The target is a YolD-like family protein from Bacillota, possibly just one domain of it. The site combines helices, strands and loops, and mixes hydrophobic side chains with polar and charged ones. The binder is a nanobody, numbered sequentially along its chain, with binding loops CDR1, CDR2 and CDR3. Every structure and outcome here is a prediction, with no measured affinity behind it.

Target: MKEEDRGMKKWAPYKSLIEQGAALNKLRYQKNKIEKPKISNERAEEINSILSFYDNETLAIKYFKDGYLYWIEGKLDKIDPLFKCLEINKHTIAFKDIIEVIKK

Starting nanobody: EVQLAESGGGLVEPGGSLRLSCAASGRTISGYVLGWGRQAPGKQRELVATIDPKGIPTYVDSVKGRFTISRDNAKNTVYLQMNSLKPEDTAVYYCNARLLVSRGADNESWGQGTQVTVSS

Folding the sequences together gives this model.
């Protein structure tokens, strides 16, 4: 880094570039968020059947979180109708955020 | 659409028992998560017990060991046996039926409620 390029201290340009990169990454993360997909009645019935009659199968679950879709695979540790969530591989997923469930 | 009608409420002394019944119509209840909620004066309605289609119940801590939820799919009915009743159990009790995953704006049905009063 050349001194004549900076009226500031040397570390400030590197800090500024790092801060600009972090800001751009945050803007991209926010910009790429999607709305939670609506699921069809047929899909909802399938999910309800799988969860209501769960018998220790391995499941793959597609869920929505903060603008993004994720997959998680495993056996359910808990289905909690009172708090409207399930637990899978130490993750807690609200029923309202489930998009798809596949039996393995 | 499921329609729900509760019965069995009344006035009871502390330590007493009541059995609530909820008759469902419009649809069979076999695939639904059934439950009982209650609303005390000045408070929000809260679910206190559920029972899933496999017959597995879940309870909030305040009623666990005292309340028992059961279902009879053949009679399209859900029950709440309430034992060792306390004054703080005083509320309007509502029957609830719902699916686990929403397929639209409203997956939940509530009855009109039955009053339970626990007082000496």
């Amino acid at each position: 880094m050349k001194e004549e390029d900076r009226g500031m201290k040397k570390w400030a340009p590197y800090k500024s570039l790092i801060e600009q990169g972090a800001a751009l990454n945050k803007l991209r993360y926010q910009k790429n968020k999607i709305e939670k997909p609506k699921i069809s009645n047929e899909r909802a019935e399938e999910i309800n059947s799988i969860l209501s009659f769960y018998d220790n199968e391995t499941l793959a679950i597609k869920y929505f979180k903060d603008g993004y879709l994720y997959w998680i695979e495993g056996k359910l540790d808990k289905i909690d109708p009172l708090f409207k969530c399930l637990e899978i591989n130490k993750h807690t997923i609200a029923f309202k955020d489930i998009i798809e469930v596949i039996k393995k | 659409e499921v329609q729900l009608a509760e019965s069995g409420g009344g006035l009871v002394e502390p330590g007493g028992s009541l059995r609530l019944s909820c008759a469902a119509s419009g649809r069979t209840i076999s695939g639904y998560v059934l439950g009982w909620g209650r609303q005390a004066p000045g408070k929000q309605r809260e679910l206190v017990a559920t029972i899933d289609p496999k017959g597995i119940p879940t309870y909030v801590d305040s009623v666990k060991g005292r309340f028992t939820i059961s279902r009879d799919n053949a009679k399209n009915t859900v029950y709440l046996q309430m034992n060792s009743l306390k004054p703080e159990d005083t509320a309007v009790y509502y029957c609830n039926a719902r699916l686990l995953v929403s397929r639209g704006a409203d997956n939940e049905s509530w009855g009109q409620g039955t009053q339970v009063t626990v007082s000496s």

Each candidate changes the working design, the best so far, and is compared with it.

## Candidate 1

What happens with arginine in place of Lys54 in CDR2, plus asparagine in place of Leu99 and threonine in place of Arg103 in CDR3?

Result: Computed binding goes down. Lys54 originally lies against target Ser52 and Phe53 and hydrogen-bonds to the backbone of target Tyr54, while Leu99 meets target Asn48 and Arg103 meets target Asn41. No reliable pose emerges, so the cause is unresolved.

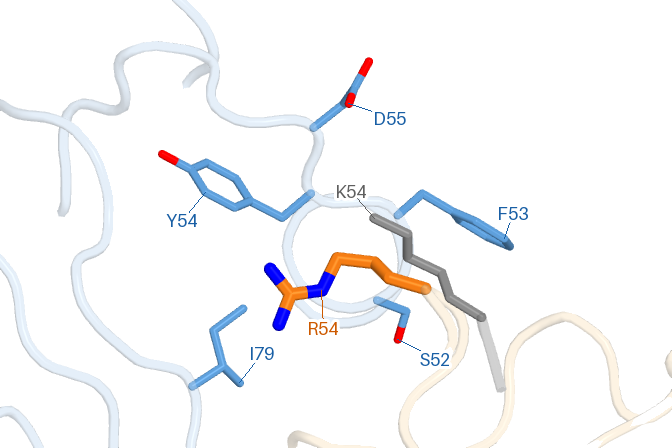
Arginine in place of Lys54 near target Ser52, Phe53 and Tyr54, with the old side chain gray, the new orange and target residues blue. Throughout, dashed lines are the polar contacts of just the one model drawn; some don't hold up in repeat predictions, and the text doesn't count them.

## Candidate 2

How does aspartate in place of Arg98 in CDR3 fare?

Result: Computed binding is about level, and the starting design stays. Arginine hydrogen-bonds to the backbone of target Pro81 but brings its positive charge near target Lys84. Aspartate forms a salt bridge with that lysine and gives up the hydrogen bond, so gain and loss may cancel.

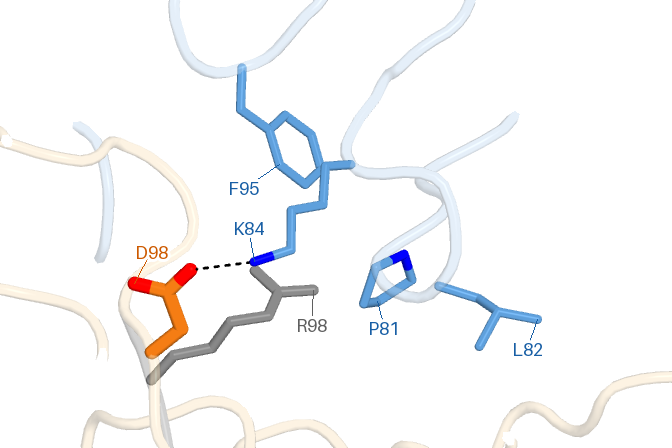
Aspartate in place of Arg98, near target Pro81 and Lys84.

## Candidate 3

What about asparagine in place of Pro53, proline in place of Lys54 and lysine in place of Arg103?

Result: The candidate ranks lower, and its placement is uncertain. The original CDR2 pair rests on target Ser52 and Phe53. Proline restricts the backbone, so shifting it along by one position may reshape the loop, though the CDR3 change could also contribute.

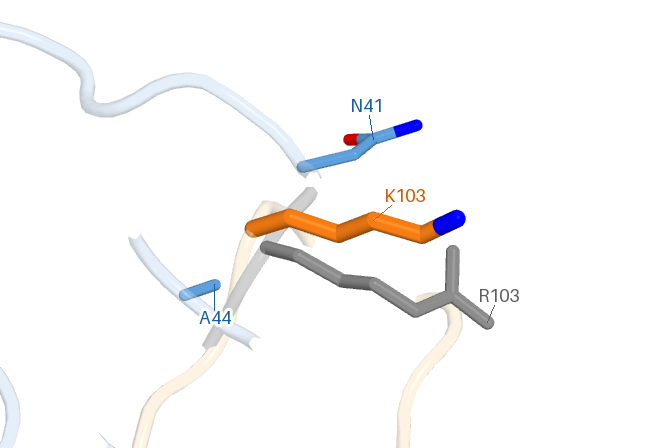
Lysine in place of Arg103, near target Asn41 and Ala44.

## Candidate 4

Suppose we put tyrosine in place of Thr58 in CDR2, with isoleucine in place of Val101 and arginine in place of Ser102 in CDR3?

Result: The ranking is essentially unchanged, and nothing is adopted. Tyr58 trades threonine's contact with target Leu82 for packing on target Pro81 and a hydrogen bond to the backbone of target Ile79. Ile101 keeps valine's contacts with target Ile47 and Asn48 and adds Ala44 and Phe95. Arg102 finds no lasting partner. More contacts need not mean better predicted binding.

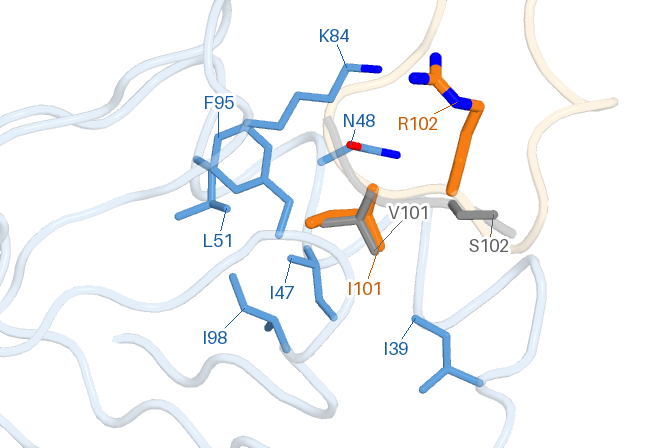
Isoleucine in place of Val101 and arginine in place of Ser102, near target Ile47, Asn48 and Phe95.

## Candidate 5

How does CDR3 respond to valine in place of Leu100, isoleucine in place of Val101 and threonine in place of Arg103?

Result: The combination is predicted to destabilize the complex, and gives no dependable pose. Leu100 normally nestles against target Leu51 and Phe95. Valine is shorter and may fall short of them, but that change is not tested alone.

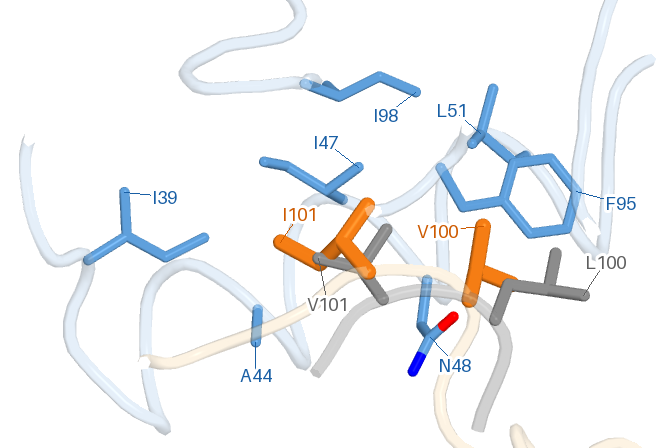
Valine in place of Leu100 and isoleucine in place of Val101, near target Asn48, Leu51 and Phe95.

## Candidate 6

What comes of serine in place of Thr58, lysine in place of Arg98 and lysine in place of Arg103?

Result: These changes are computed to be unfavorable. Serine lacks the methyl group that threonine can offer target Leu82, and lysine at 98 remains positive near target Lys84. With the pose uncertain, we cannot tell which of the three conservative swaps matters.

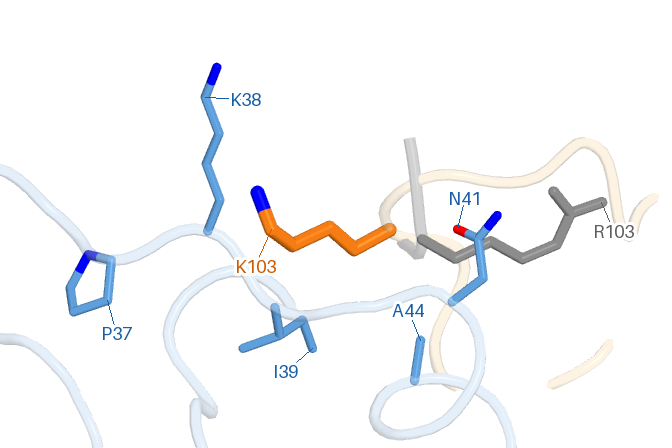
Lysine in place of Arg103, near target Ile39, Asn41 and Ala44.

## Candidate 7

What does proline in place of Ser30 in CDR1 do?

Result: Computed binding holds steady, and the change is not kept. Serine only grazes target Phe53, and proline makes no persistent contact. Packing shifts elsewhere, but this position seems peripheral.

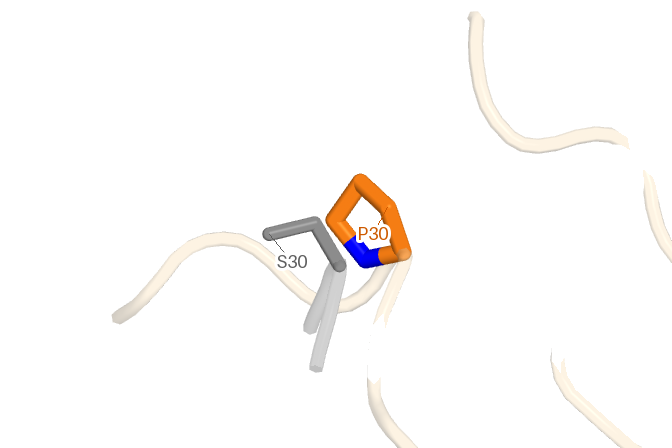
Proline in place of Ser30, with no target residue close enough to draw.

## Candidate 8

What follows from tyrosine in place of Arg103 in CDR3?

Result: Computed binding goes up, and this becomes the working design. Where arginine rests on target Asn41, tyrosine packs against target Ile39, Ala44 and Ile98 and hydrogen-bonds to the backbone of the last. A ring plausibly suits this nonpolar patch better than a charged chain. Binder Leu100 also gains target Ile79 and Pro81, although binder Glu108 loses its salt bridge to target Lys84.

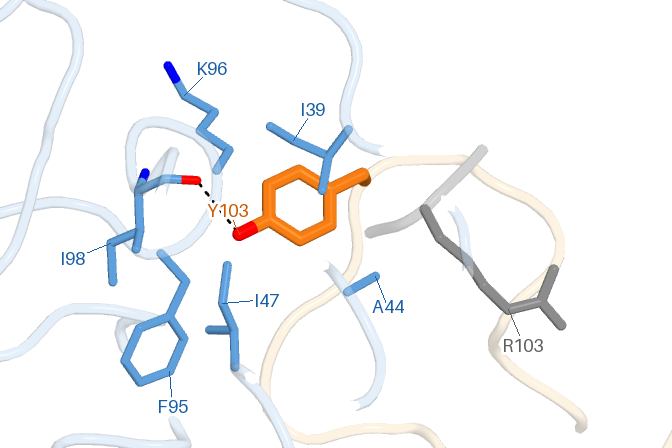
Tyrosine in place of Arg103 near target Ile39, Ala44 and Ile98, with the old binder laid onto the new pose.

## Candidate 9

Now, what of arginine in place of Pro53, valine in place of Leu100 and arginine in place of Tyr103?

Result: The candidate ranks far lower, with no trustworthy pose. It undoes the tyrosine gain, shortens the leucine that sits among target Leu51, Ile79, Pro81 and Phe95, and puts a charge where proline meets target Phe53. The losses may compound.

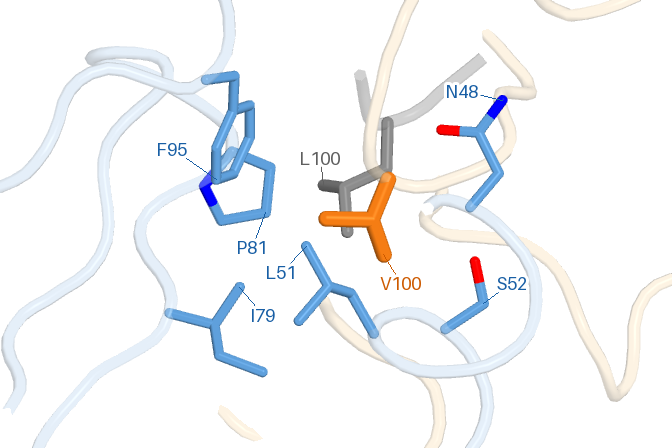
Valine in place of Leu100, near target Leu51, Ile79, Pro81 and Phe95.

## Candidate 10

Where does arginine in place of Val101 leave us?

Result: It is computed to be unfavorable. Valine packs on target Ile47 and Phe95. Arginine reaches farther, hydrogen-bonding to the backbones of target Phe95, Lys96 and Ile98. Meanwhile binder Tyr103 loses target Ile39 and its own bond to target Ile98, so the arginine seems to compete with it while bringing charge into a hydrophobic patch.

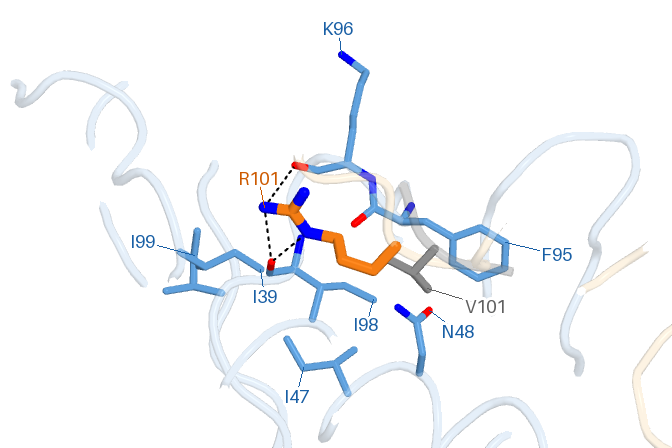
Arginine in place of Val101, near target Ile39, Phe95, Lys96 and Ile98.

## Candidate 11

What if we combine alanine in place of Pro53, isoleucine in place of Arg98 and glycine in place of Ser102?

Result: Computed binding goes down sharply, and no clear pose remains. Proline's ring is no longer available to target Phe53, nor arginine's hydrogen bond to target Pro81. Removing proline and adding glycine could also loosen both loops.

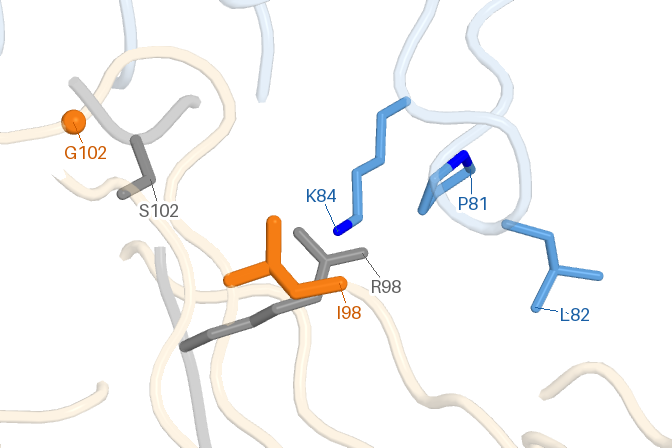
Isoleucine in place of Arg98 and glycine in place of Ser102, near target Pro81, Leu82 and Lys84.

## Candidate 12

Consider lysine in place of Pro53, valine in place of Leu99 and isoleucine in place of Leu100: what happens?

Result: The set is predicted to destabilize the complex greatly, leaving its geometry unresolved. Both CDR3 replacements stay hydrophobic but branch closer to the backbone, which may spoil the fit of position 100 against target Leu51 and Phe95. Losing the proline beside target Phe53 is another possible cause.

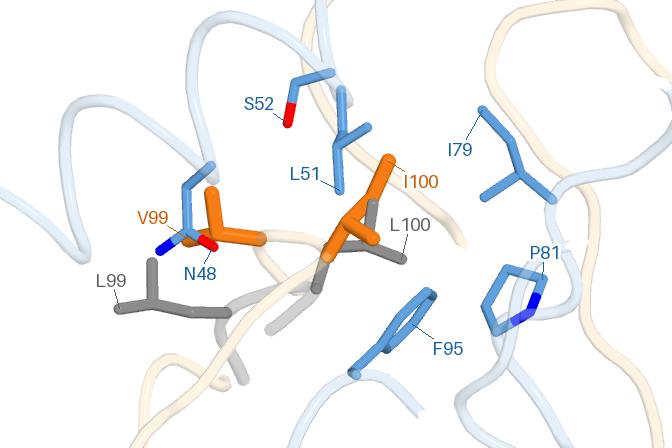
Valine in place of Leu99 and isoleucine in place of Leu100, near target Asn48, Leu51 and Phe95.

## Candidate 13

How do leucine in place of Tyr32 in CDR1, asparagine in place of Thr58 and isoleucine in place of Val101 fare together?

Result: The candidate ranks higher, and all three carry forward. Position 32 has no stable target contact either way, and Asn58 only brushes target Ile79 through Leu82. Ile101 retains target Phe95 and the backbone hydrogen bond to target Asn48 but loses target Ile47. These contacts do not explain the gain.

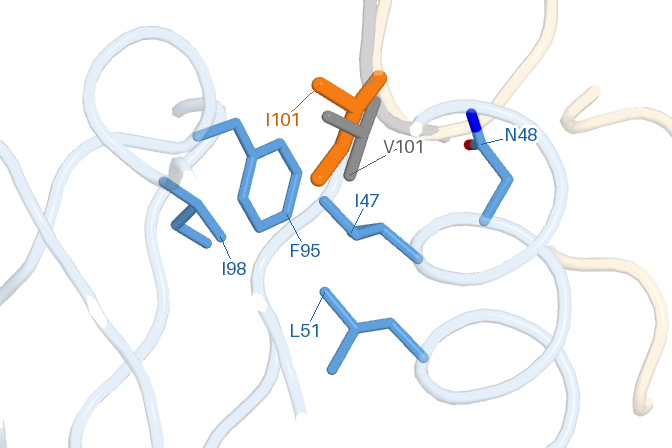
Isoleucine in place of Val101, near target Ile47, Asn48 and Phe95.

## Candidate 14

What about phenylalanine in place of Tyr59 in CDR2, threonine in place of Leu99 and glutamine in place of Leu100?

Result: This is computed to be strongly unfavorable, and the pose is unreliable. Tyr59 and Leu99 only skim target Leu82 and Asn48, respectively. Suspicion therefore falls on Gln100, whose polar amide would poorly match the hydrophobic cluster leucine occupies.

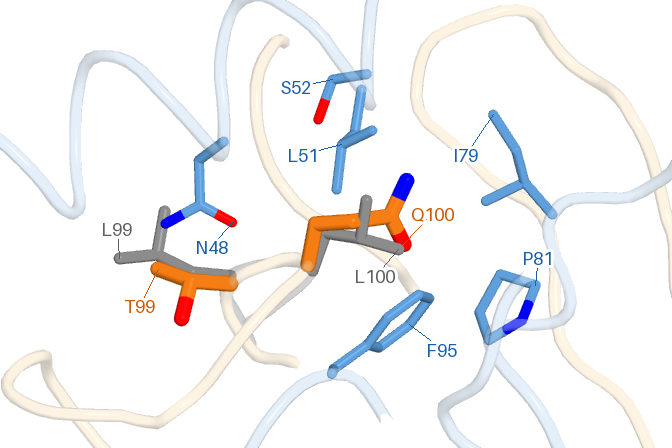
Threonine in place of Leu99 and glutamine in place of Leu100, near target Asn48, Leu51 and Phe95.

## Candidate 15

Within CDR3, what comes of alanine in place of Arg98, isoleucine in place of Ser102 and aspartate in place of Asn107?

Result: The trio is predicted to stabilize the complex and joins the working design. Ala98 gives up the hydrogen bond to target Pro81 but removes the like charge beside target Lys84. Ile102 lightly touches that lysine, and position 107 stays out of steady contact. Charge relief may help, yet aspartate at 98 brings no gain in candidate 2, and contacts are lost elsewhere, so the cause stays open.

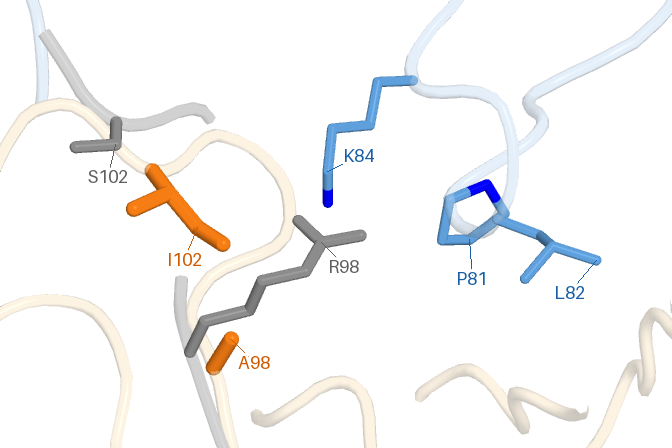
Alanine in place of Arg98 and isoleucine in place of Ser102, near target Pro81 and Lys84.

## Candidate 16

What happens with serine in place of Gly31 in CDR1, plus tyrosine in place of Asp52 and leucine in place of Pro53 in CDR2?

Result: Computed binding goes down. The old residues touch the target lightly at most. Now Ser31 grazes target Phe53, Tyr52 packs on target Ser52 and Ile79 and hydrogen-bonds to the target backbone, and Leu53 covers target Ser52 and Phe53. The added contacts do not account for the decline; a cost in loop shape might.

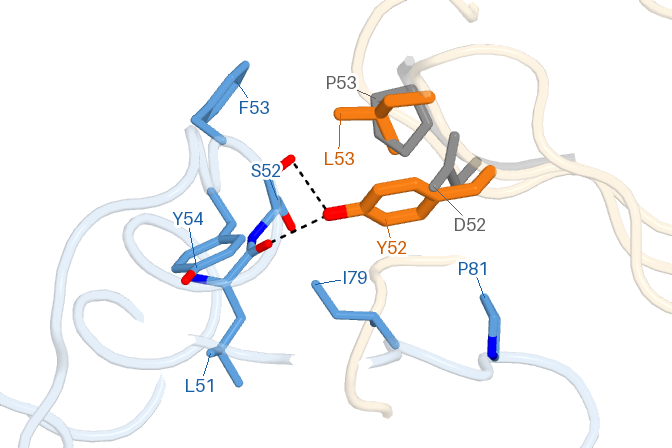
Tyrosine in place of Asp52 and leucine in place of Pro53, near target Ser52, Phe53 and Ile79.

## Candidate 17

How do aspartate in place of Pro53, histidine in place of Leu99 and threonine in place of Leu100 perform?

Result: The candidate ranks much lower and cannot be placed with confidence. Threonine is small and polar for the space among target Leu51, Ile79, Pro81 and Phe95. Pro53 and Leu99 have only glancing contacts, but may help shape their loops.

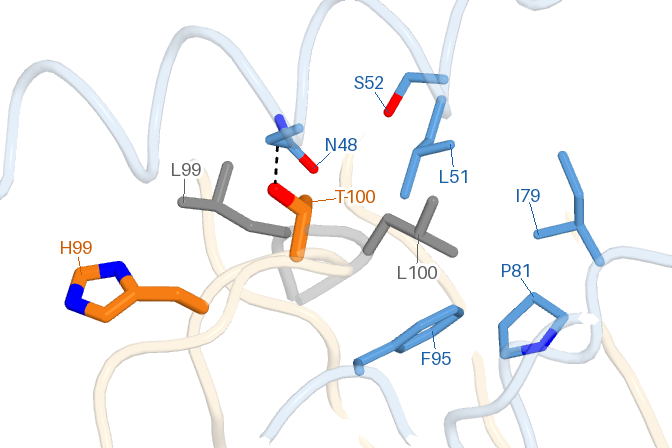
Histidine in place of Leu99 and threonine in place of Leu100, near target Asn48, Leu51 and Phe95.

## Candidate 18

What is the effect of leucine in place of Ile101?

Result: It is predicted to destabilize the complex. Leucine keeps target Phe95 and the backbone bond to target Asn48, and adds packing on target Ile47 and Asn48. The contacts offer no explanation. Perhaps branching next to the backbone, which isoleucine and valine share, better supports this loop.

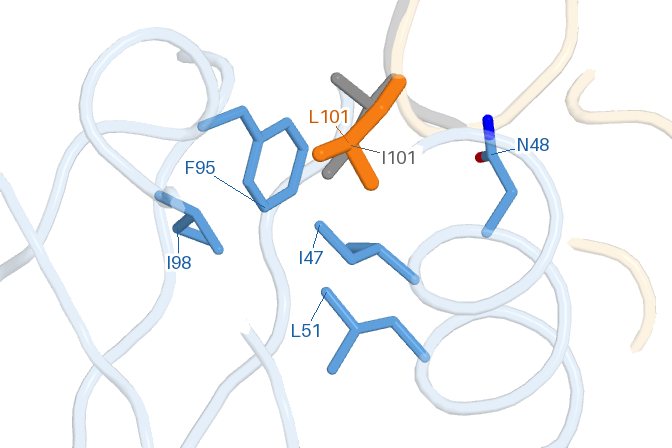
Leucine in place of Ile101, near target Ile47, Asn48 and Phe95.

## Candidate 19

What follows from leucine in place of Tyr59, arginine in place of Leu99 and phenylalanine in place of Tyr103?

Result: Computed binding goes down steeply. Leu59 skims target Leu82 and Phe103 packs on target Ile39 and Ala44, just as the tyrosines do. Arg99 presses more closely on target Asn48 and adds a salt bridge to target Glu45. Burying that charge or losing the tyrosine hydroxyls could be costly, but the contacts reveal no clear cause.

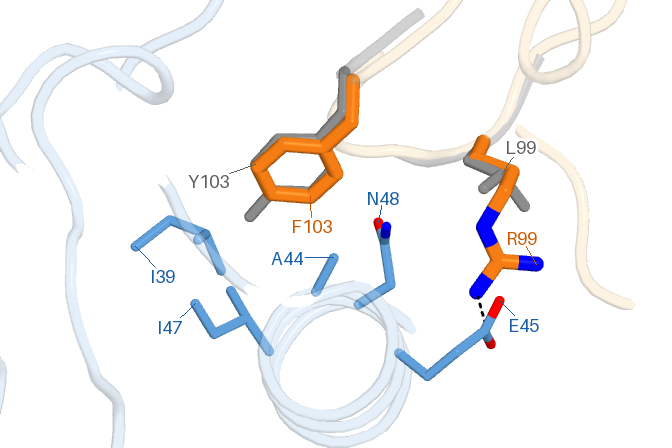
Arginine in place of Leu99 and phenylalanine in place of Tyr103, near target Ile39, Ala44 and Glu45.

## What the target wants

Candidate 15 is the best overall, ranking far higher than the start, with a confidently predicted interface. It carries Leu32, Asn58, Ala98, Ile101, Ile102, Tyr103 and Asp107.

Final nanobody: EVQLAESGGGLVEPGGSLRLSCAASGRTISGLVLGWGRQAPGKQRELVATIDPKGIPNYVDSVKGRFTISRDNAKNTVYLQMNSLKPEDTAVYYCNAALLIIYGADDESWGQGTQVTVSS

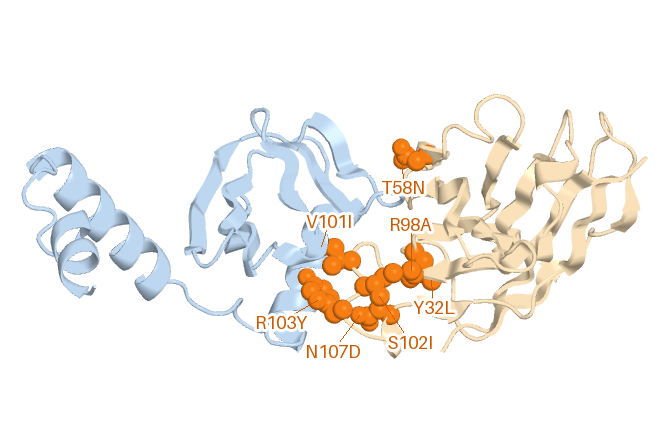
The whole final complex, with the target pale blue, the binder pale orange and side chains differing from the start as orange spheres.

The predictions favor a largely hydrophobic CDR3 contact surface. Leu100 sits among target Leu51, Ile79, Pro81 and Phe95. Position 101 suits a branched residue such as isoleucine, touching target Phe95 while its backbone hydrogen-bonds to target Asn48. Tyr103 covers target Ile39 and Ala44, and is the only change that improves computed binding by itself.

Around this core, binder Val33 meets target Pro81, and binder Leu47, Thr50, Asn58 and Val60 surround target Leu82. Binder Lys54 hydrogen-bonds to the backbone of target Tyr54. Position 98 can be small and uncharged.

The predictions argue against arginine or leucine at 101, and against returning to arginine at 103. They also favor keeping Pro53, Leu99 and Leu100: every candidate replacing one ranks lower, though always alongside other changes. An extra salt bridge or hydrogen bond is not, by itself, enough to raise predicted binding at this site.